The target is a single-stranded DNA-binding protein from Lactobacillaceae, or possibly one domain of it. Its binding site consists mostly of loops, with contributions from strands and a helix, and mixes basic side chains with threonines and other polar residues.

Target sequence: MKKNKRTALQKLGTDQRFHFYGEFKKYGFKYTDYYKKHAVPTILLLNIKLLSNDNTIFITDHLWFNLTKGFKQLGLLHVGDKISFNGRVDSYTKGYLRTDKDYDIVRPTKIKLEEQIVRPEWYLEENWKICNCIYDMYFTDYQTRGIMKPYRHY

Starting sequence of the 68-residue minibinder: QSPWEDFEEDFLDAFNLFVYFVQIDMYLAQGSDGAGRRYYFRRMQQDFRNFLRDVEGAYRKYLRDINQ

A model of the two together, with the target as the first chain:
Amino acid sequence: MKKNKRTALQKLGTDQRFHFYGEFKKYGFKYTDYYKKHAVPTILLLNIKLLSNDNTIFITDHLWFNLTKGFKQLGLLHVGDKISFNGRVDSYTKGYLRTDKDYDIVRPTKIKLEEQIVRPEWYLEENWKICNCIYDMYFTDYQTRGIMKPYRHY
Amino acid sequence: QSPWEDFEEDFLDAFNLFVYFVQIDMYLAQGSDGAGRRYYFRRMQQDFRNFLRDVEGAYRKYLRDINQ
């Protein structure tokens, strides 16, 4: 049973961009088209916190983001890698009748890996290849969950 | 780095985000017909509005930074 997830984000409003922190957990993918034929890669960050002056404020236990150029430029991340970024709070509706309101962080920019850790570059550019690569990275988990490879005929 | 350099970085990152999403929506619109095409064109309009909102946010931060 989920509690009210992201009231800390609600308090920030949706007009400003703030500085956040999170920790890399894993890559993923999600479908972005009406008929679920086109997947795009994603990235999961844990322990999302707001960085304000010398203060750190816990925001939420996790958020998924699109694996955009800003995240890909960090390289192939390892679990626990610490990432900072700027973002804007956005609201969305959820639930059966779309009456429940919740919040996420969108449009992340200034995406940086903590300190000067250097990771191997992403060698794939095309989203479909990256999605299949991500499936293969976590093959046992996806197979156990009954999730099929997103681009089977390529 | 200076407040202006921070704004430039935010602006360029926001533009790269716009390009990323709008290209996906254009591709999907091309492969659709009727209501599907209209749906993805609406997503393209939202992609542009998101970019403008990012720029406004970055500019408001810049103004705060230079007034402190």
């Amino acid at each position: 049973m989920k509690k009210n997830k992201r009231t800390a984000l609600q308090k920030l409003g949706t007009d400003q961009r703030f500085h956040f922190y999170g920790e890399f957990k894993k890559y993923g993918f999600k479908y972005t088209d009406y008929y679920k034929k086109h997947a795009v890669p994603t990235i999961l960050l844990l322990n999302i916190k707001l960085l304000s002056n010398d203060n750190t404020i816990f925001i939420t236990d996790h958020l998924w983001f699109n694996l955009t150029k800003g995240f890909k430029q960090l390289g192939l991340l390892h679990v626990g890698d610490k990432i900072s970024f700027n973002g804007r709070v956005d609201s969305y509706t959820k639930g059966y009748l779309r009456t429940d309101k919740d919040y996420d962080i969108v449009r992340p920019t200034k995406i940086k890996l903590e300190e000067q850790i250097v990771r191997p570059e992403w060698y794939l550019e095309e989203n479909w290849k990256i999605c299949n690569c991500i499936y293969d990275m976590y093959f046992t988990d996806y197979q156990t969950r009954g999730i099929m490879k997103p681009y089977r005929h390529y | 780095q200076s407040p202006w350099e921070d704004f430039e970085e935010d602006f360029l990152d926001a533009f790269n985000l716009f390009v990323y999403f709008v290209q996906i929506d254009m591709y999907l619109a091309q492969g659709s017909d009727g209501a599907g095409r209209r749906y993805y064109f609406r997503r393209m309009q939202q992609d542009f509005r998101n970019f403008l909102r990012d720029v406004e946010g970055a500019y408001r931060k810049y103004l705060r930074d230079i007034n402190q």

All structures and changes in binding described here are computed, and none has been tested by experiment.

The binder meets the site with two helices. On helix 1, the acidic D6, E9, D10 and D13 gather around target T109, K110 and K112. Further along, L17, Y20 and F21 cover target N66, T68 and R107, while Y27 and L28 rest against target H38. On helix 2, R43 hydrogen-bonds to target T32, and N50, R53 and D54 face a basic patch formed by target R17, R88 and R107. The starting design serves as the first running best.

## Mutant 1: D6N

With D6N, near the start of helix 1, predicted binding is reduced. The aspartate forms a salt bridge and a backbone hydrogen bond with target K110, whereas the mutant, with its neutral amide, cannot be placed reliably. Loss of charge is a tempting explanation, but one replacement cannot establish that the position needs an acid.

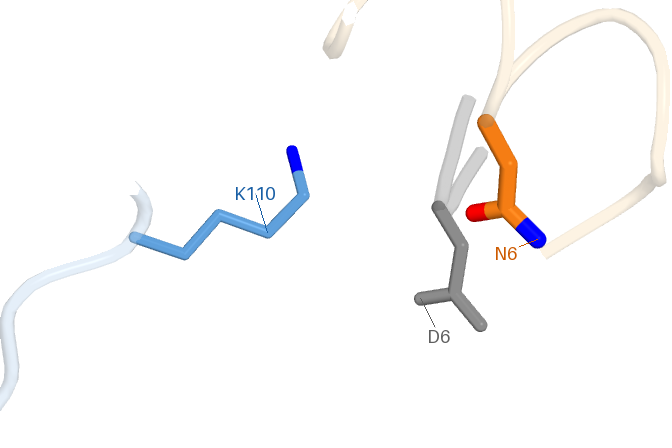
D6N beside target K110, with the old side chain in gray, the new one in orange and the target's residues in blue. The close-ups each come from a single predicted structure, whose polar contacts are dashed; a bond that most other predictions lack is treated as absent in the text.

## Mutant 2: D54E

The helix 2 substitution D54E ranks far lower. Binder D54 forms salt bridges with target R17, R88 and R107 and also lies against R107. Glutamate keeps the charge but adds a methylene, and no convincing complex results, suggesting that the arginine cluster needs a precisely placed carboxylate.

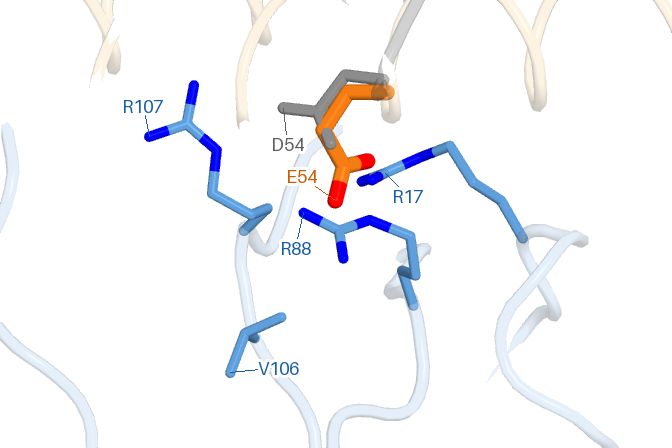
D54E laid onto the earlier design's pose, with target R17, R88, V106 and R107.

## Mutant 3: D6Y

D6Y is favored by the calculation and becomes the running best. The tyrosine gives up the aspartate's bonds to target K110 and makes no lasting contact itself. Nearby, binder D13 exchanges a hydrogen bond to the K110 backbone for a salt bridge with that lysine, while binder E9 and D10 cease to pack against it. An acid at position 6 is therefore dispensable, and the benefit may come indirectly from this rearrangement.

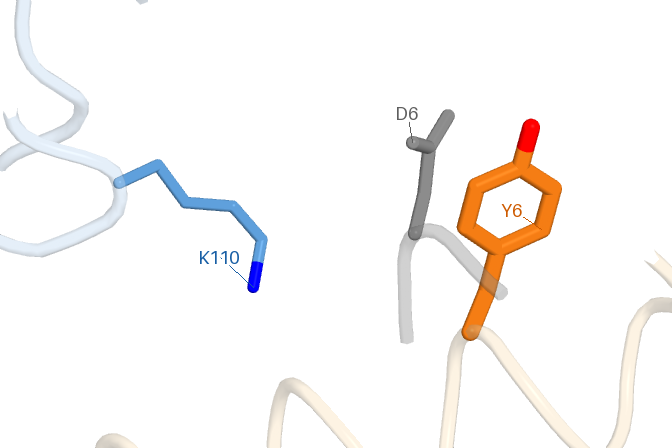
D6Y shown with target K110.

## Mutant 4: E9D and D13A

Together, E9D and D13A greatly reduce predicted binding. In the running best, E9 only grazes target K110, but D13 pairs with it and sits against target T109. With one acid shortened and the other removed, the binder has no dependable placement. D13A is the likelier cause, given the contacts at stake, although the two are not separated.

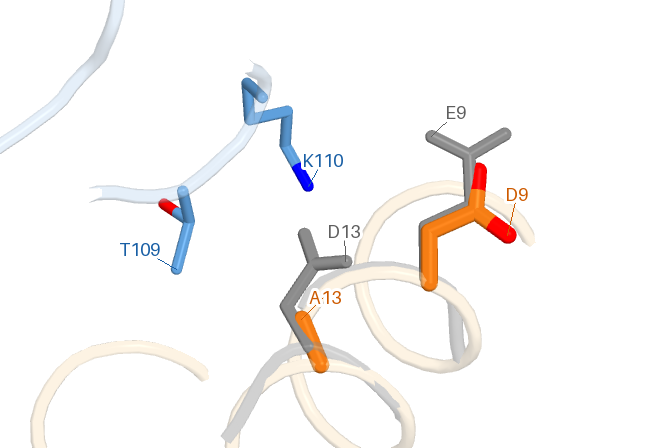
E9D and D13A superposed on the earlier pose, near target T109 and K110.

## Mutant 5: F18D and F51Q

The pairing of F18D on helix 1 with F51Q on helix 2 is strongly disfavored. Both phenylalanines make only marginal contact with target R107, so their interface contacts do not explain why the mutant lacks a credible pose. They may instead support the packing between the binder's helices, which polar replacements would weaken.

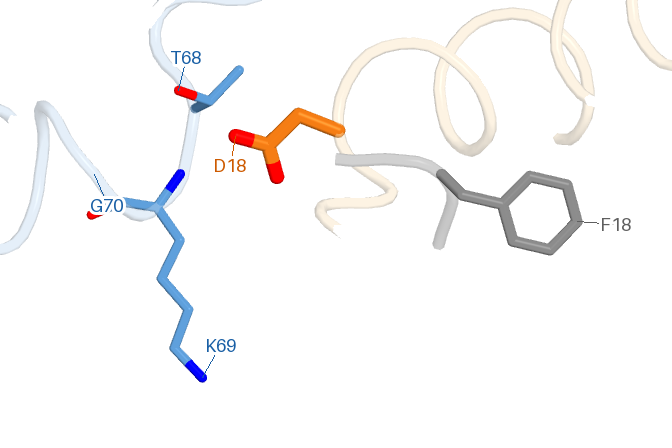
F18D overlaid on the earlier pose, with target T68, K69 and G70.

## Mutant 6: Y20L and R53K

The mutant carrying Y20L and R53K is inferior by the score. Previously, Y20 lies against target T68, and R53 hydrogen-bonds to the backbone of target T14 while leaning on target R88. The binder now adopts a different pose, in which L20 brushes target A8, I57 and F58 and K53 has no stable partner. Neither substitution can be blamed alone for the move.

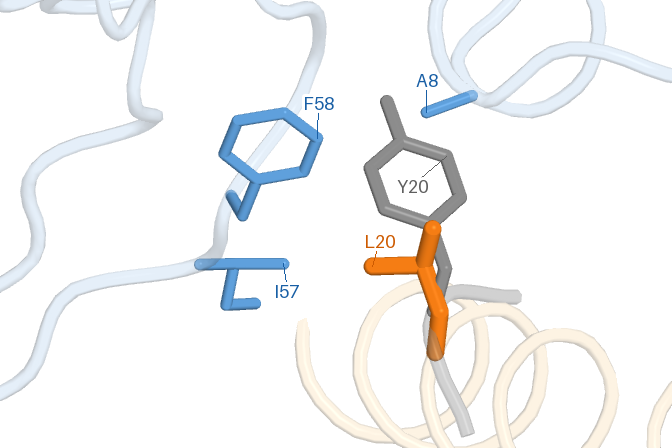
Y20L with target A8, I57 and F58, the old binder being laid onto the new pose.

## Mutant 7: L17Q

L17Q, in the middle of helix 1, ranks far below the running best. The leucine nestles against target T68 and R107, probably using the threonine methyl group and the arginine's hydrocarbon stem. Glutamine brings an unbranched, polar side chain to this surface, and the model no longer settles on a bound arrangement.

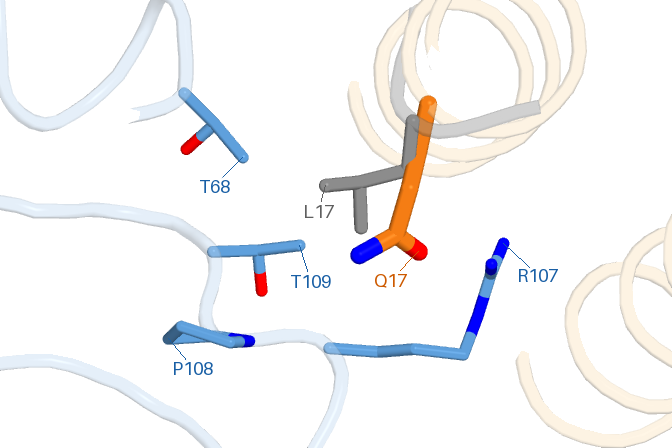
L17Q placed on the earlier pose, among target T68, R107, P108 and T109.

## Mutant 8: R53T

R53T sharply reduces predicted binding. Despite the nearby like charge, binder R53 packs along target R88 and reaches the backbone of target T14. The threonine mutant yields no trustworthy complex. A short, β-branched side chain presumably cannot span this distance, and it is also less suited to a helix.

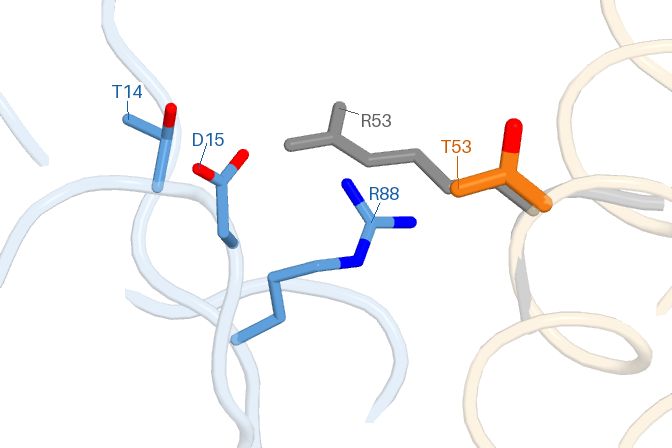
R53T on the earlier pose, with target T14, D15 and R88.

## Mutant 9: L17E

L17E is heavily disfavored by the calculation. Glutamate could in principle pair with target R107, yet the leucine's packing against target T68 and R107 gives way to an uncertain placement. Taken with L17Q, this implies that position 17 needs nonpolar contact, for which a complementary charge is no substitute.

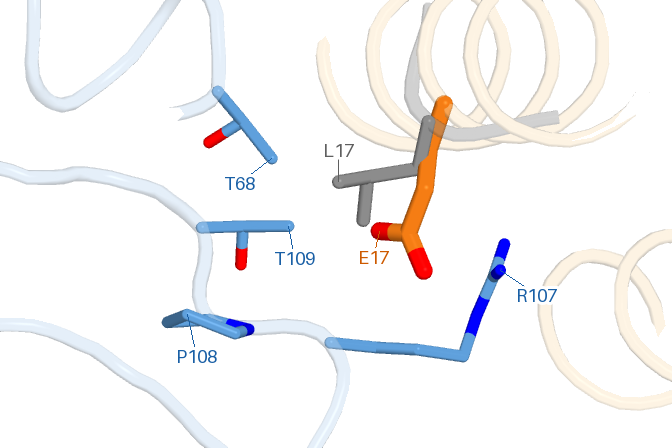
L17E superposed on the earlier pose, beside target T68, R107, P108 and T109.

## Mutant 10: Y27I

Y27I, toward the end of helix 1, is far inferior by the score. The tyrosine rests against target H38, and with isoleucine the complex is poorly defined. A flat aromatic ring plausibly offers the histidine a surface and a reach that a compact, branched side chain lacks.

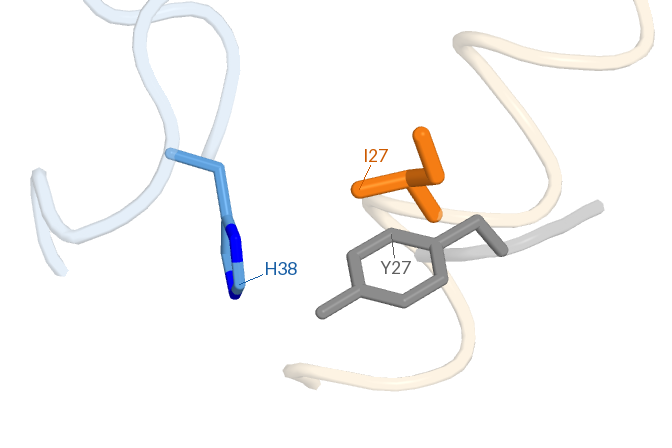
Y27I laid onto the earlier pose, next to target H38.

## Mutant 11: D13E

With D13E, predicted binding is greatly reduced. Binder D13 fits against target T109 while forming its salt bridge to target K110, and the longer acid leaves the binder without a reliable pose. As at binder position 54, side-chain length appears to matter even when charge is conserved.

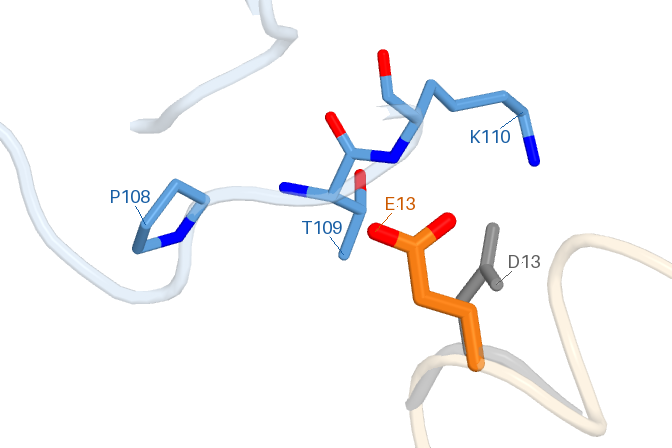
D13E on the earlier pose, with target P108, T109 and K110.

## Mutant 12: Y6N and R53K

Combining Y6N with R53K improves predicted binding, and both pass into the running best. Position 6 has no persistent target contact before or after. K53 retains the arginine's hydrogen bond to the target T14 backbone and its packing beside the like-charged target R88, and it adds a salt bridge to target D15. Elsewhere, binder E9 gains a salt bridge with target K110, while binder L28 loses contact with target D33 and binder Y40 loses a hydrogen bond to the target Y34 backbone.

The new lysine pairing is a plausible source of the gain, but neither substitution is isolated. Both N6 and K53 occur in earlier, lower-ranking mutants, so their effects seem to depend on the surrounding sequence.

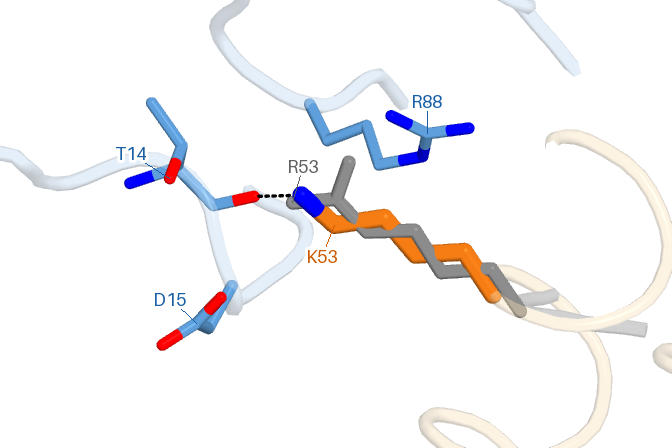
R53K shown with target T14, D15 and R88.

## Mutant 13: I24Y

The helix 1 substitution I24Y ranks much lower. The isoleucine only skims target T32, V40 and N127, which might suggest space to fill, but the tyrosine mutant cannot be positioned with confidence. The gap may be too small or wrongly shaped for a rigid ring.

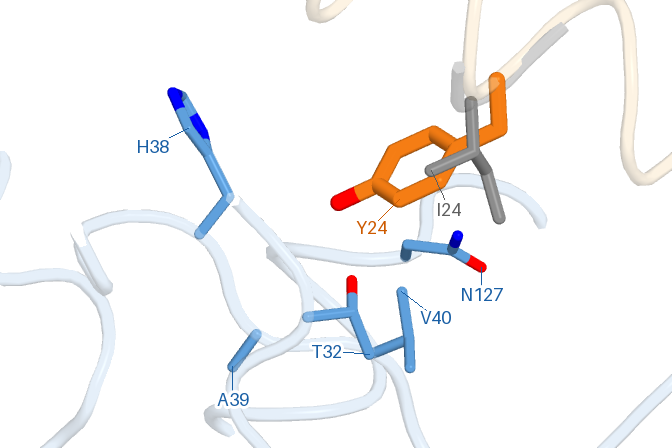
I24Y among target T32, H38, A39, V40 and N127.

## Mutant 14: N50D

N50D, on helix 2, is superior by the score and is carried forward. The asparagine hydrogen-bonds to target R88 and lies against target R107, and the aspartate keeps only the latter contact. No new salt bridge appears, so the contacts alone do not explain the gain. A negative charge of nearly unchanged shape may simply suit the positive surroundings of these arginines.

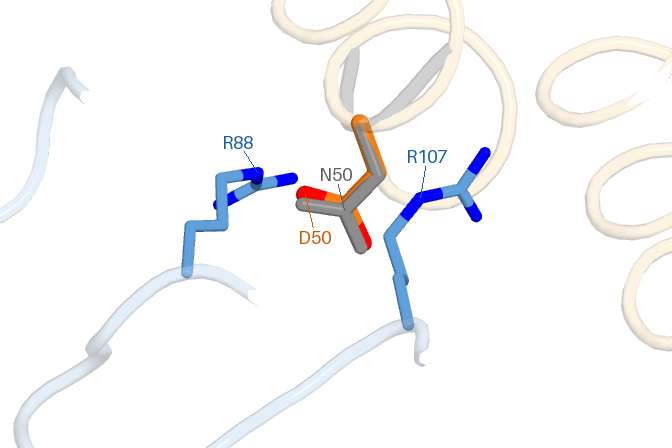
N50D beside target R88 and R107.

## Mutant 15: F18E

F18E greatly reduces predicted binding. Although binder F18 has little contact with target R107, replacing it alone is enough to leave the complex unresolved. This agrees with the mutant containing F18D and suggests that an acid here disturbs hydrophobic packing that supports the binding face.

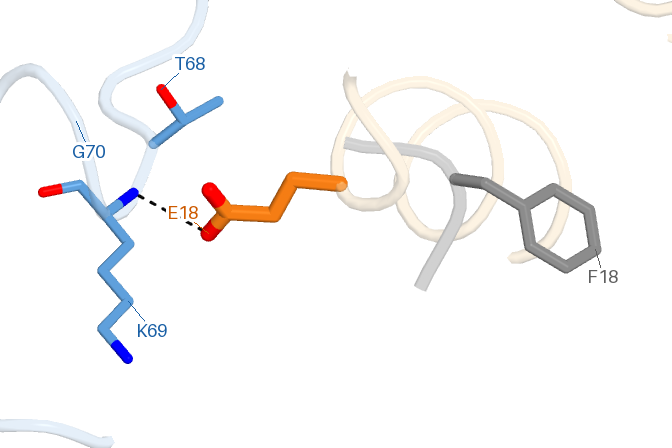
F18E shown with target T68, K69 and G70.

## Mutant 16: Y40K

Y40K, on helix 2, is disfavored by the calculation. The tyrosine lightly contacts target T32, D33 and Y34, whereas the lysine finds no regular partner, even in D33. The hydrogen bonds from binder Y20 to target N127 and from binder R43 to the target T32 backbone disappear, and binder L28 shifts from target H38 to T32. A new backbone hydrogen bond between binder Y27 and target H38, and packing of binder A29 on target K37, apparently do not compensate.

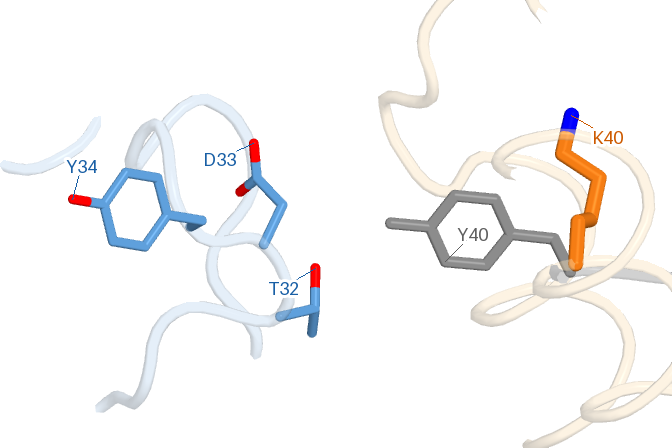
Y40K near target T32, D33 and Y34.

## Mutant 17: Y20L and Y27V

Y20L with Y27V ranks far lower. In the running best, Y20 contacts target T68 and hydrogen-bonds to target N127, while Y27 meets target H38. Without these rings the binder relocates, leaving L20 loosely beside target A8, I57 and F58, and V27 against target S52 and I57. Both mutants containing Y20L move toward this surface, which hints that Y20 helps set the pose, although Y20L is never tested alone.

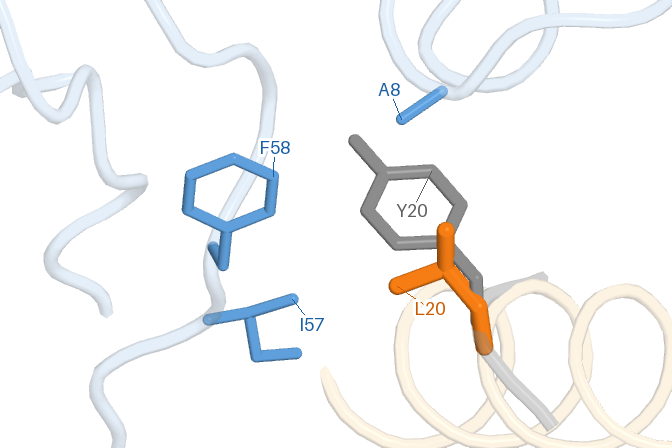
Y20L beside target A8, I57 and F58, with the old binder superposed on the new pose.

## Mutant 18: Y20T and F21L

The adjacent substitutions Y20T and F21L are together far inferior by the score. Binder Y20 engages target T68 and N127, and F21 covers target N66. The smaller side chains produce no well-defined complex, probably because they offer less packing surface, but their separate contributions are unknown.

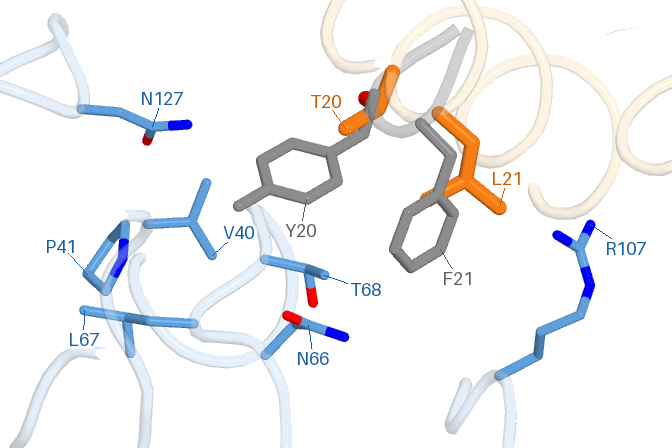
Y20T and F21L on the earlier pose, with target residues including N66, T68 and N127.

## Mutant 19: E9R and L28G

E9R and L28G, at opposite ends of helix 1, are strongly disfavored as a pair. Binder E9 forms a salt bridge with target K110 and L28 rests on target H38, whereas the mutant has no secure placement. Arginine reverses the charge facing the lysine, and glycine removes a packing side chain and tends to loosen helices. Either or both could be responsible.

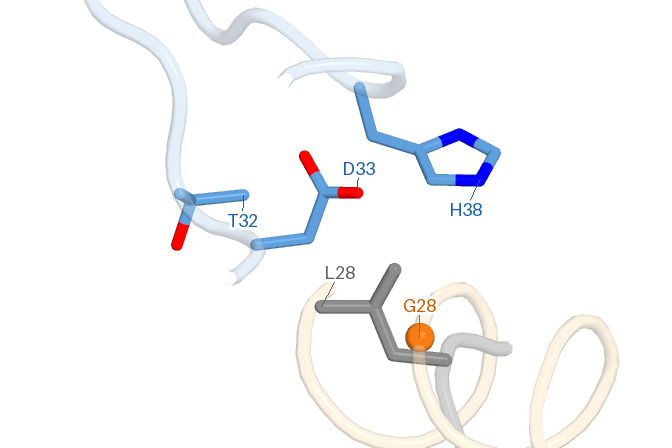
L28G laid onto the earlier pose, with target T32, D33 and H38.

## The resulting design

The best design overall is mutant 14, which differs from the start by D6N, N50D and R53K. It ranks far higher than the starting design, and its interface is predicted with confidence.

Final sequence: QSPWENFEEDFLDAFNLFVYFVQIDMYLAQGSDGAGRRYYFRRMQQDFRDFLKDVEGAYRKYLRDINQ

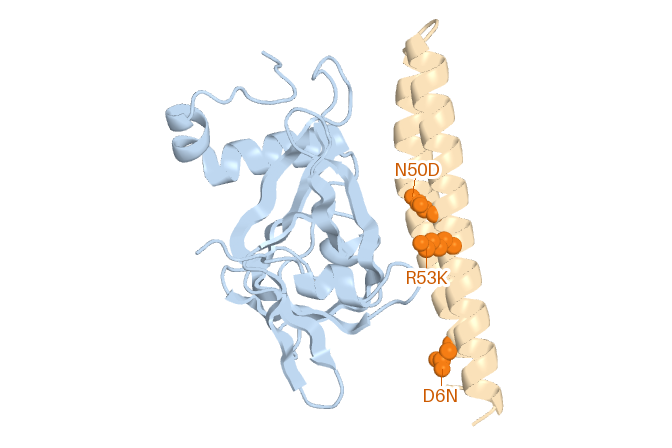
The whole final complex, with the target in pale blue, the binder in pale orange and the side chains that differ from the start as orange spheres.

Against this target, the predictions favor a binder that combines well-placed acids with a nonpolar and aromatic face. On helix 1, E9, D10 and D13 pair with target K110. On helix 2, D54 engages target R17, R88 and R107, with aspartate also preferred to asparagine at position 50. Position 53 suits a long basic side chain, with lysine reaching target T14 and D15, and binder R43 supplies hydrogen bonding to target T32. The packing face calls for leucine at 17 against target T68 and R107, aromatic rings at 20 and 21 over target T68 and N66, and Y27 with L28 against target H38. Position 6 needs no direct contact.

The calculations argue against lengthening binder D13 or D54 to glutamate, making position 17 polar, shortening position 53 to threonine, or exchanging the interface rings for smaller side chains. They also favor keeping binder F18, I24 and Y40, where an acid, a bulky ring and a lysine, respectively, reduce predicted binding even though the original residues hardly contact the target.